Client: I have a nanobody and its target, a DUF6508 domain-containing protein from Frigoribacterium.

Target: MDDRETDDRILKALAAVTGEQRRALEQARDAVAPREASFGEWHGGQRGANGQIRMPWATSGPELTLAVEAAEAAGLLVPFPWTTWERGRAYLSDPATWPGMTPVDGVKTFVTALRANRFSEGVLLEAADDGVLHRALEAVLEGCPDLA

Starting nanobody: QVQLVESGGGSVQAGGSLRLSCAASGNTSSINRMGWFRQGPGKEREGVASIRTRNGIKYYTDSVKGRFTISQDNAKNTIYLQMNSLKPEDTAMYFCAGIVYVWTPERPGSPLYYWGRGTQVTVSS

Backbone model:
């Protein structure tokens, strides 16, 4: 899919966000605001019969569910080739990149963290704990109509 | 490429304190989170506490909140677990863990777990 075509689709989705959808996104942004406690829990590590340690696993708190539901309801979970999107890796690993995050990149970063979480449990939780999920939702809201 | 070495285990009476250390070596700049797991006699290994190394966000399991404190010294690539008001049920082998997220197109955000060999904590009544 052409990058321009994807970005245009995201811009149209942002422009179509309703007042109710905007309020849900604002609630989600506020729910994942930086705090001292993790947004989830870590489990596991059971010793097996052969002495192997089972992989730990993470469970996410309700704030992450709220954020995913708000983004989905607003039509922002737009498909794109996120596995090769290099800016997404930069946003997810380097807070110095966050001031430059556009509304389109906010959507893409959110979707990248969500889709990567399907392959590697814990990615969405780490994005929330790092603060990049909150930053992405801020950027998304900057691109939505102000329907106050 | 990451090695973790625990120290500070030992025996103590109930109500006592111990401080565990976990020093990381190797490619330590890639570590995203470090923490402690424990495994008691006949029990499954459980998470105890963790710290997000970049910003200090902490997790504690409910049974240790208010008694245990995780901290880090980034200059030494070391985390600590201060264990106060120890109880017999805290008796376990304590393992340090480190998590690195590898980002490739085929496996984006894949976690790699590194484990120390463990240090024994024994709390007698």
């Amino acid at each position: 899919m052409d990058d321009r075509e994807t970005d245009d689709r995201i811009l149209k989705a942002l422009a179509a966000v309703t007042g109710e959808q905007r309020r849900a996104l604002e609630q989600a942004r506020d729910a994942v605001a930086p705090r001292e406690a993790s947004f989830g829990e870590w489990h596991g590590g059971q010793r097996g019969a052969n002495g192997q340690i089972r992989m730990p696993w993470a469970t996410s708190g309700p704030e992450l569910t709220l954020a995913v539901e708000a983004a989905e309801a607003a039509g922002l979970l737009v498909p794109f080739p996120w596995t090769t999107w290099e800016r997404g890796r930069a946003y997810l690993s380097d807070p110095a990149t966050w001031p430059g995050m556009t509304p389109v990149d906010g959507v893409k970063t959110f979707v990248t963290a969500l889709r990567a979480n399907r392959f590697s449990e814990g990615v969405l939780l780490e994005a929330a704990d790092d603060g990049v999920l909150h930053r992405a939702l801020e950027a998304v809201l900057e691109g939505c109509p102000d329907l106050a | 490429q990451v090695q973790l070495v625990e120290s500070g285990g030992g025996s103590v009476q109930a109500g006592g304190s111990l401080r565990l250390s976990c020093a990381a070596s190797g490619n330590t700049s890639s570590i995203n989170r470090m923490g402690w797991f424990r495994q008691g006699p006949g029990k499954e290994r459980e998470g105890v506490a963790s710290i997000r190394t970049r910003n200090g966000i902490k997790y504690y399991t409910d049974s240790v909140k208010g008694r245990f404190t995780i901290s880090q010294d980034n200059a030494k690539n070391t985390i600590y677990l201060q264990m106060n008001s120890l109880k017999p049920e805290d008796t376990a082998m304590y393992f340090c863990a480190g998590i690195v997220y590898v980002w490739t197109p085929e496996r984006p955000g894949s976690p790699l777990y590194y484990w120390g060999r463990g240090t024994q904590v024994t709390v007698s009544s």

How does it sit?

Consultant: The structures and binding effects here are model predictions, not experimental findings. Numbering runs sequentially along each chain, without an antibody scheme. The binder's Arg33 in CDR1 and Arg52 and Arg54 in CDR2 form salt bridges to an acidic helical patch, target Glu126, Asp129 and Asp130. In CDR3, Trp103 lies against target Arg89, Leu92, Thr112 and Ala116, while the framework meets the target's Gly44 to Pro56 stretch.

Client: Take S50D+R52M+K58L in CDR2. Ser50 grazes target Trp42, Arg52 pairs with target Glu126 and Asp130, and Lys58 bonds backbone to backbone with target Glu36 and Ser38. Is it worth pursuing?

Consultant: No, it is predicted to bind worse, with no reliable placement. Removing two positive charges and adding a negative one probably suits this acidic surface poorly.

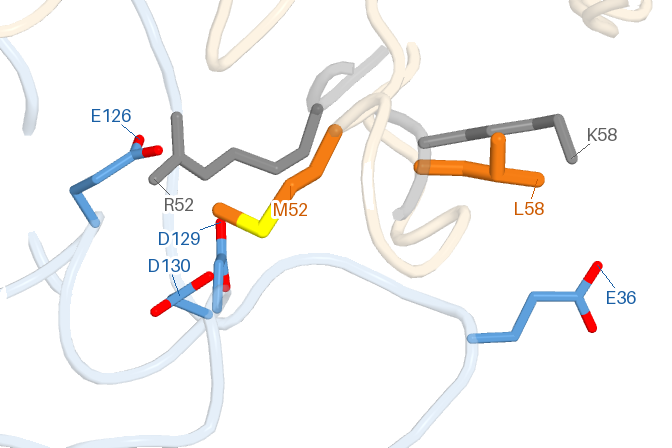
R52M and K58L near target Glu36, Glu126, Asp129 and Asp130, with old side chains gray, new ones orange and target residues blue. The close-ups each come from a single predicted structure, whose polar contacts are dashed; some don't hold up in repeat predictions, and the text doesn't count them.

Client: In R54L+N55R+S110T, Arg54 starts out contacting target Ser93, Pro95 and Asp130, Asn55 bonds to target Asp129's backbone, and CDR3's Ser110 brushes target Ser120. Does binding go down?

Consultant: No, predicted binding stays about level. Leu54 touches target Pro95 and Asp130 without the salt bridge, and Arg55 bonds to that aspartate's backbone. The new arginine may compensate for the lost one.

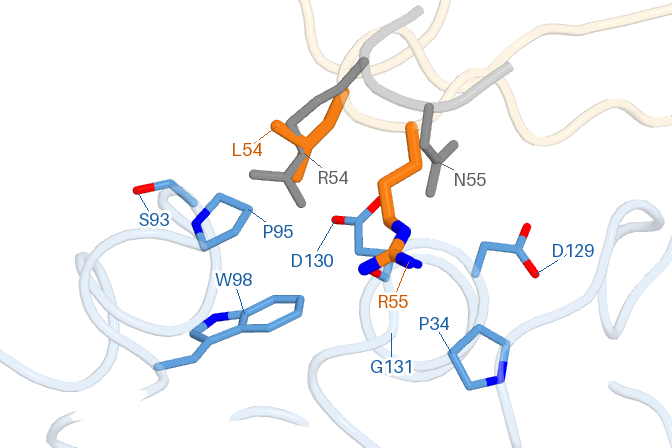
R54L and N55R near target Pro95, Asp129 and Asp130.

Client: Tighter or looser after R54V+I57E+P108W? Besides Arg54, this replaces CDR2's Ile57, against target Glu36, Ser38 and Asp129, and CDR3's Pro108, against target Trp82, Phe119 and Ser120.

Consultant: Much looser in the prediction, and its position is uncertain. Glu57 could repel its acidic neighbours, and tryptophan may crowd the proline's site.

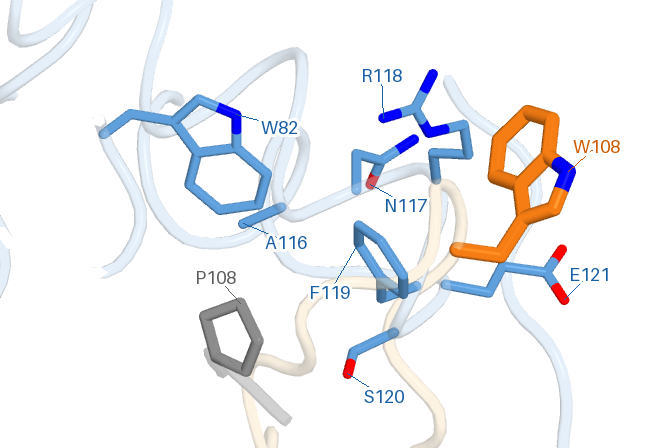
P108W laid onto the earlier design's pose, near target Trp82, Phe119 and Ser120.

Client: Is Y59F+G109D+Y113R an upgrade over the running best? CDR2's Tyr59 touches target Glu41 and Trp42. In CDR3, Gly109 bonds to target Ser120, and Tyr113 rests against target Met55 and Pro56.

Consultant: No, it's a predicted downgrade, without a dependable binding geometry. Arginine may suit that nonpolar patch poorly, or the loop may need glycine's flexibility.

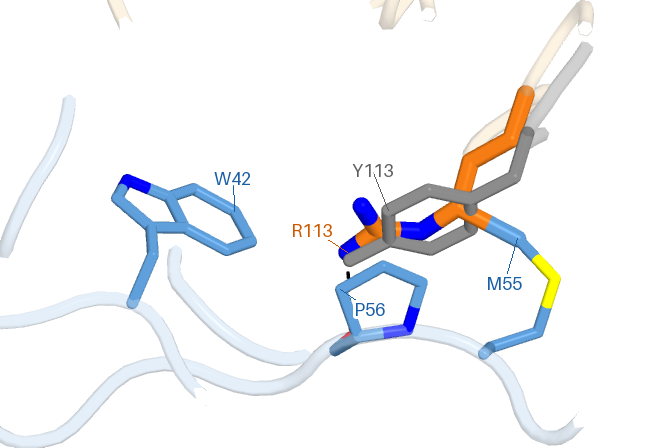
Y113R beside target Trp42, Met55 and Pro56.

Client: Y59E+Y101W replaces Tyr59 and CDR3's Tyr101, which touches target Val123 and hydrogen-bonds to target Glu126. Does this candidate get stickier?

Consultant: No, it is expected to be less sticky, and no clear arrangement emerges. Glu59 would put like charge near target Glu41, while Trp101 gives up the tyrosine hydroxyl. Either could matter.

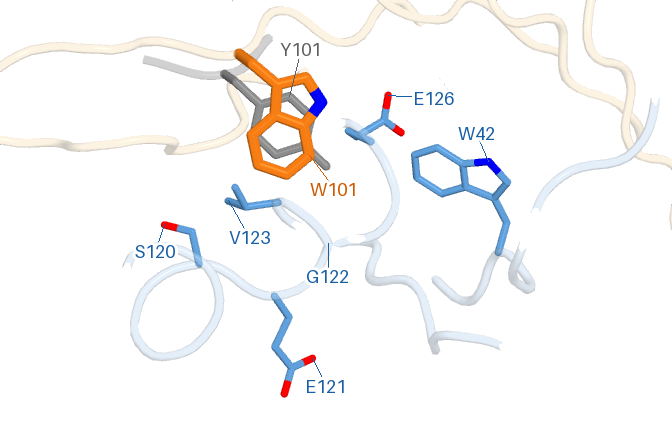
Y101W among target Trp42, Gly122, Val123 and Glu126.

Client: Is R54I+K58T+S110G worth pursuing? It changes Arg54, paired with target Asp130, Lys58, bonded to the target backbone, and the lightly engaged Ser110.

Consultant: No, modelled binding is far worse, with no trustworthy fit. Two positive charges disappear and no neighbouring arginine makes up for them, which may explain it.

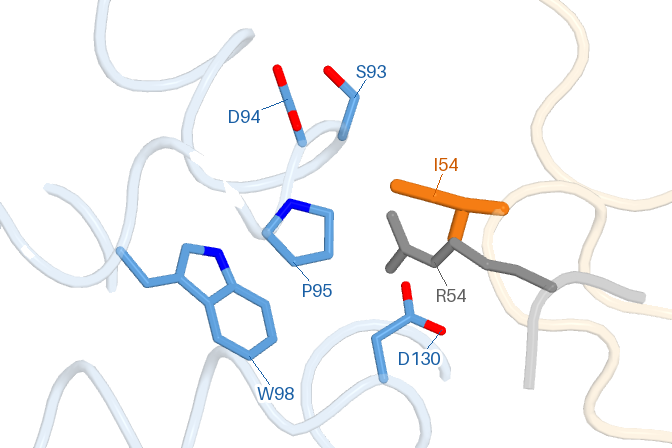
R54I near target Ser93, Pro95 and Asp130.

Client: With I57V+S110G, does binding fall? Ile57 meets target Glu36, Ser38 and Asp129, while Ser110 just reaches target Ser120.

Consultant: No, predicted binding rises, and this becomes the running best. Val57 keeps target Ser38 and Asp129, and Gly110 skims target Phe119, Ser120 and Glu121. Tyr101 loses its bond to target Glu126 but reaches target Gly122, and Pro105 meets target Thr83. Smaller side chains may let the loops settle, though neither mutation can take sole credit.

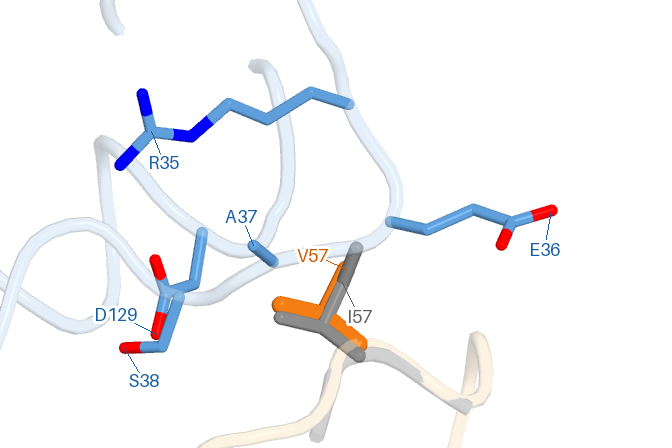
I57V near target Glu36, Ser38 and Asp129.

Client: Building on that, R54K+I99S changes Arg54, the partner of target Asp130, and CDR3's Ile99, which grazes target Trp42. Tighter or looser?

Consultant: Far looser by prediction, with no settled placement. Lysine keeps the charge, so charge alone doesn't secure the interface. Arginine's shape or Ile99's nonpolar bulk may be missed.

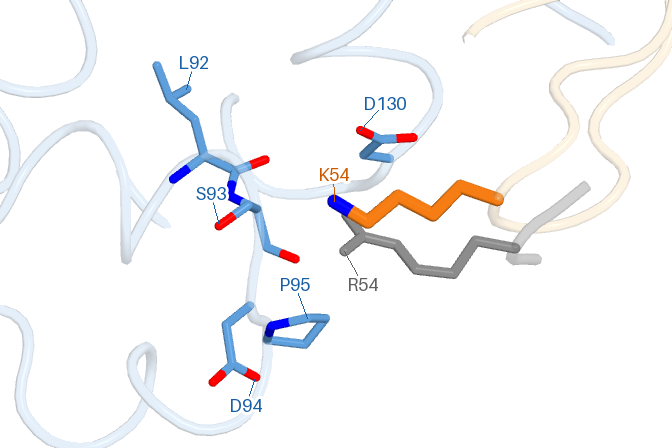
R54K near target Ser93, Pro95 and Asp130.

Client: Is V57I+V102I an upgrade? Val57 touches target Ser38 and Asp129, and the backbone of CDR3's Val102 bonds to target Ser120.

Consultant: No, it's a large computed downgrade, and the docking is unreliable. Each side chain grows by one carbon, which could cause crowding. But the starting design accommodates Ile57, so the contacts don't readily explain such a drop.

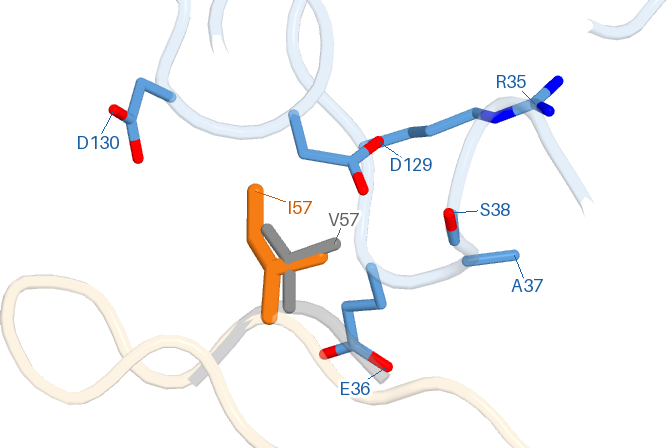
V57I near target Glu36, Ser38 and Asp129.

Client: Does R33G+Y101D+G110D make it stickier? Arg33 contacts target Trp42, Glu126 and Asp129, Tyr101 contacts target Trp42, Gly122 and Glu126, and Gly110 lies close to target Glu121.

Consultant: No, it is predicted to be much less sticky, with no convincing bound arrangement. Removing the arginine's salt bridges and adding two acids near target glutamates probably turns attraction into repulsion.

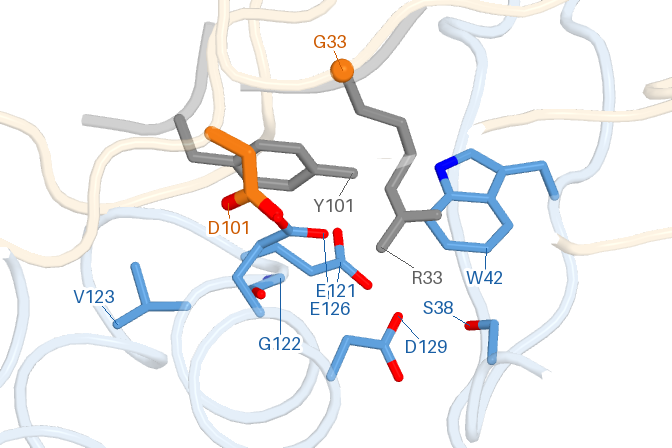
Y101D and R33G laid onto the earlier design's pose, near target Trp42, Glu121, Glu126 and Asp129.

Client: Is Y59K+P108G+G109P worth pursuing? Tyr59 lies against target Glu41 and Trp42, Pro108 now only brushes target Phe119, and Gly109's backbone bonds to target Phe119 and Ser120.

Consultant: No, it is modelled to bind worse. Lys59 touches only target Ser38, and Gly108 skims target Trp82 and Thr83. Pro109 meets target Ala116 and Val123 but loses the backbone bonds, plausibly because proline has no amide hydrogen and restricts the turn.

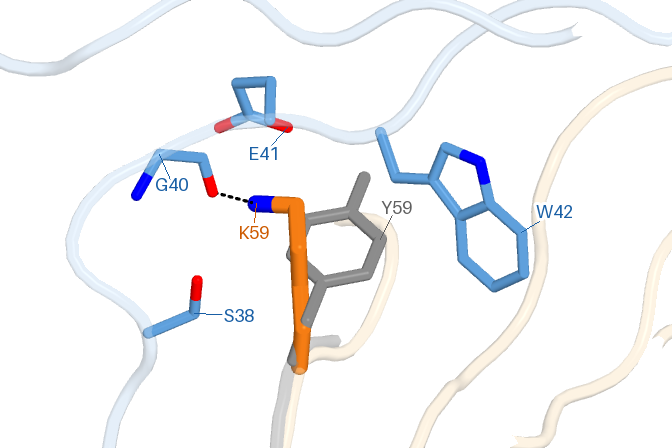
Y59K near target Ser38, Glu41 and Trp42.

Client: R33K+Y59M+T104L replaces Arg33, paired with target Glu126 and Asp129, Tyr59, on target Glu41 and Trp42, and CDR3's Thr104, which grazes target Arg89. Does binding drop?

Consultant: No, it goes up in the prediction, making this the running best. Lys33 retains only the bridge to target Glu126, and Leu104 has no lasting contact. Met59 spreads across target Ser38, Gly40, Glu41, Trp42, Ala58 and Leu125, and Ser50 gains a hydrogen bond to target Trp42. A flexible, uncharged chain probably fits this hollow well, though Y59M isn't isolated.

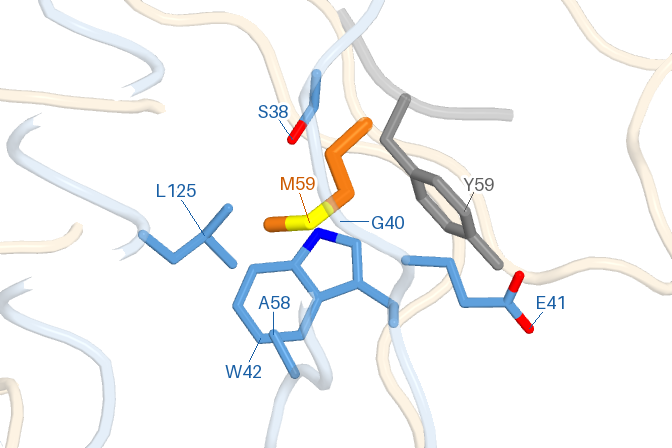
Y59M among target Ser38, Gly40, Glu41, Trp42, Ala58 and Leu125.

Client: From there, V57I+M59Y replaces Val57, against target Ser38 and Asp129, and Met59, in that hollow. Tighter or looser?

Consultant: The model says far looser, and cannot place it with confidence. Both residues come from the starting design, so their fit may depend on the other mutations now present.

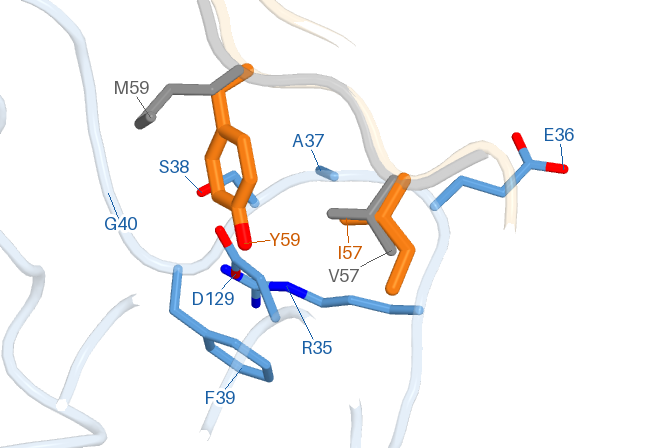
M59Y and V57I laid onto the earlier design's pose, near target Ser38, Gly40 and Asp129.

Client: Is Y101E+P105F an upgrade? Tyr101 now bonds to the backbone of target Glu121 and Gly122 and leans on target Glu126. CDR3's Pro105 touches target Thr83.

Consultant: No, it's a steep predicted downgrade. Glu101 loses those bonds and sits close to target Glu126, where like charges probably repel. Phe105 meets target Arg89 instead, and Gly109 loses its backbone bond to target Phe119.

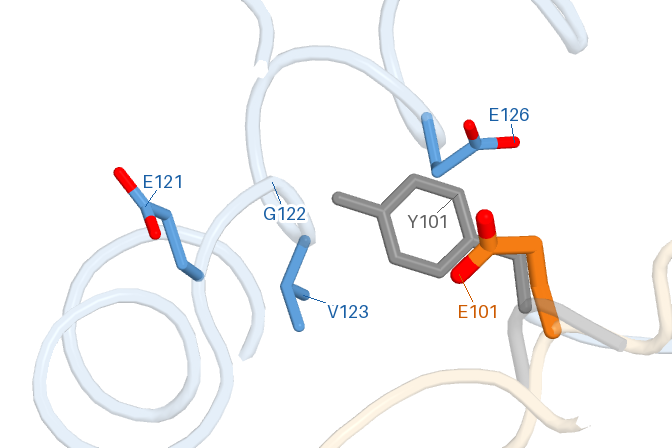
Y101E near target Glu121, Gly122 and Glu126.

Client: Does V57Y+G109S+Y113F make it stickier? Val57 touches target Ser38 and Asp129, Gly109 bonds to target Phe119, and Tyr113 touches target Met55 and bonds to target Pro56's backbone.

Consultant: No, expect it to be far less sticky, with its placement unresolved. Tyrosine may be too large at 57, serine may strain the turn, and Phe113 lacks the bonding hydroxyl.

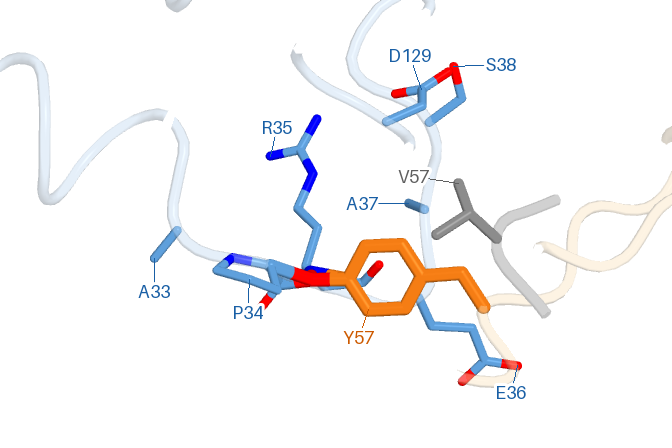
V57Y near target Glu36, Ser38 and Asp129.

Client: Is N55R+M59Y worth pursuing? Asn55 bonds to the backbone of target Asp129 and Asp130, and Met59 lies between target Trp42 and Leu125.

Consultant: No, computed binding is far worse, and no firm fit appears. Both candidates that restore Tyr59 fare badly, which points toward methionine's importance. Still, Arg55 now has Arg54 beside it, unlike before, and could contribute.

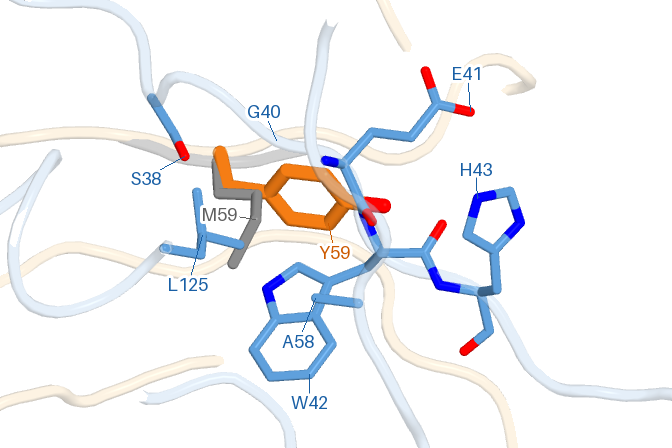
M59Y laid onto the earlier design's pose, near target Glu41, Trp42 and Leu125.

Client: S50N+R52H changes Ser50, bonded to target Trp42, and Arg52, paired with target Glu126 and Asp130. Does binding go down?

Consultant: Yes, sharply in the prediction, leaving the geometry uncertain. Histidine is shorter and mostly neutral, so it is unlikely to bridge both acids, and asparagine may crowd the tryptophan.

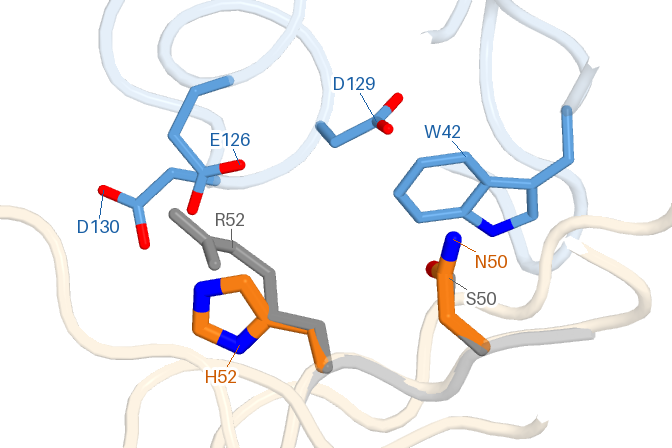
R52H and S50N laid onto the earlier design's pose, near target Trp42, Glu126 and Asp130.

Client: Tighter or looser after S50D+I99F+Y113M? Ser50 and Ile99 both meet target Trp42, and Tyr113 holds target Met55 and Pro56.

Consultant: Predicted to be much looser. Asp50 and Phe99 still touch target Trp42, and Phe99 and Met113 touch target Met55. But the hydrogen bonds from positions 50 and 113 vanish, as does binder Tyr60's backbone bond to target Trp42. The added nonpolar contact apparently cannot replace them.

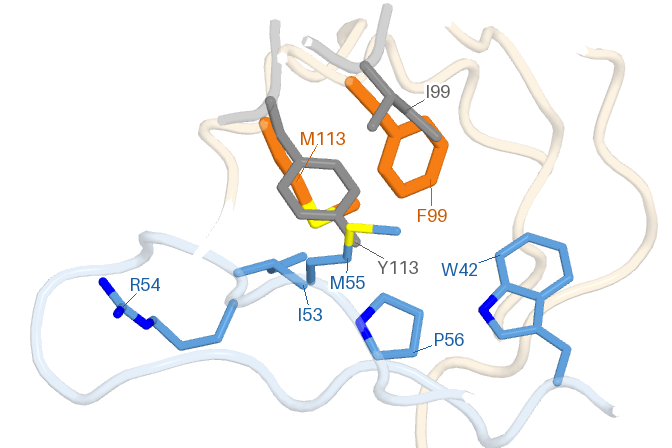
Y113M and I99F near target Trp42, Met55 and Pro56.

Client: Which design comes out best overall?

Consultant: The one carrying R33K+I57V+Y59M+T104L+S110G. It is predicted to bind far better than the start, with moderate confidence in the modelled interface.

Final nanobody: QVQLVESGGGSVQAGGSLRLSCAASGNTSSINKMGWFRQGPGKEREGVASIRTRNGVKMYTDSVKGRFTISQDNAKNTIYLQMNSLKPEDTAMYFCAGIVYVWLPERPGGPLYYWGRGTQVTVSS

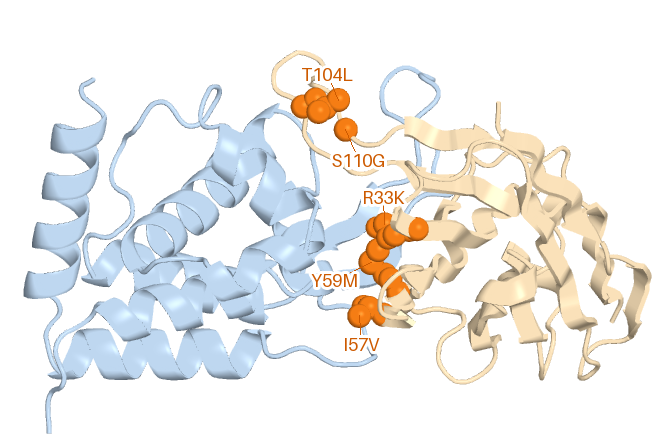
The final complex, with the target pale blue, the binder pale orange and side chains that differ from the start as orange spheres.

Client: So what does this target want from a binder?

Consultant: The predictions favor positive side chains facing target Glu126 and Asp130: lysine or arginine at binder position 33, and Arg52 and Arg54, with Asn55 bonding to the nearby backbone. Around target Trp42 they favor a small hydrogen-bonding Ser50, nonpolar Ile99 and flexible Met59, with compact Val57 against target Ser38. In CDR3 they favor Tyr101 and Tyr113, whose hydroxyls can reach the target backbone, and glycines at 109 and 110 along target Phe119 and Ser120.

They disfavor acids at binder positions 50, 57, 59, 101, 109 and 110, bulky rings at 57, and giving up salt bridges or backbone hydrogen bonds without compensation. Since every candidate combines mutations, each single-position preference remains an inference.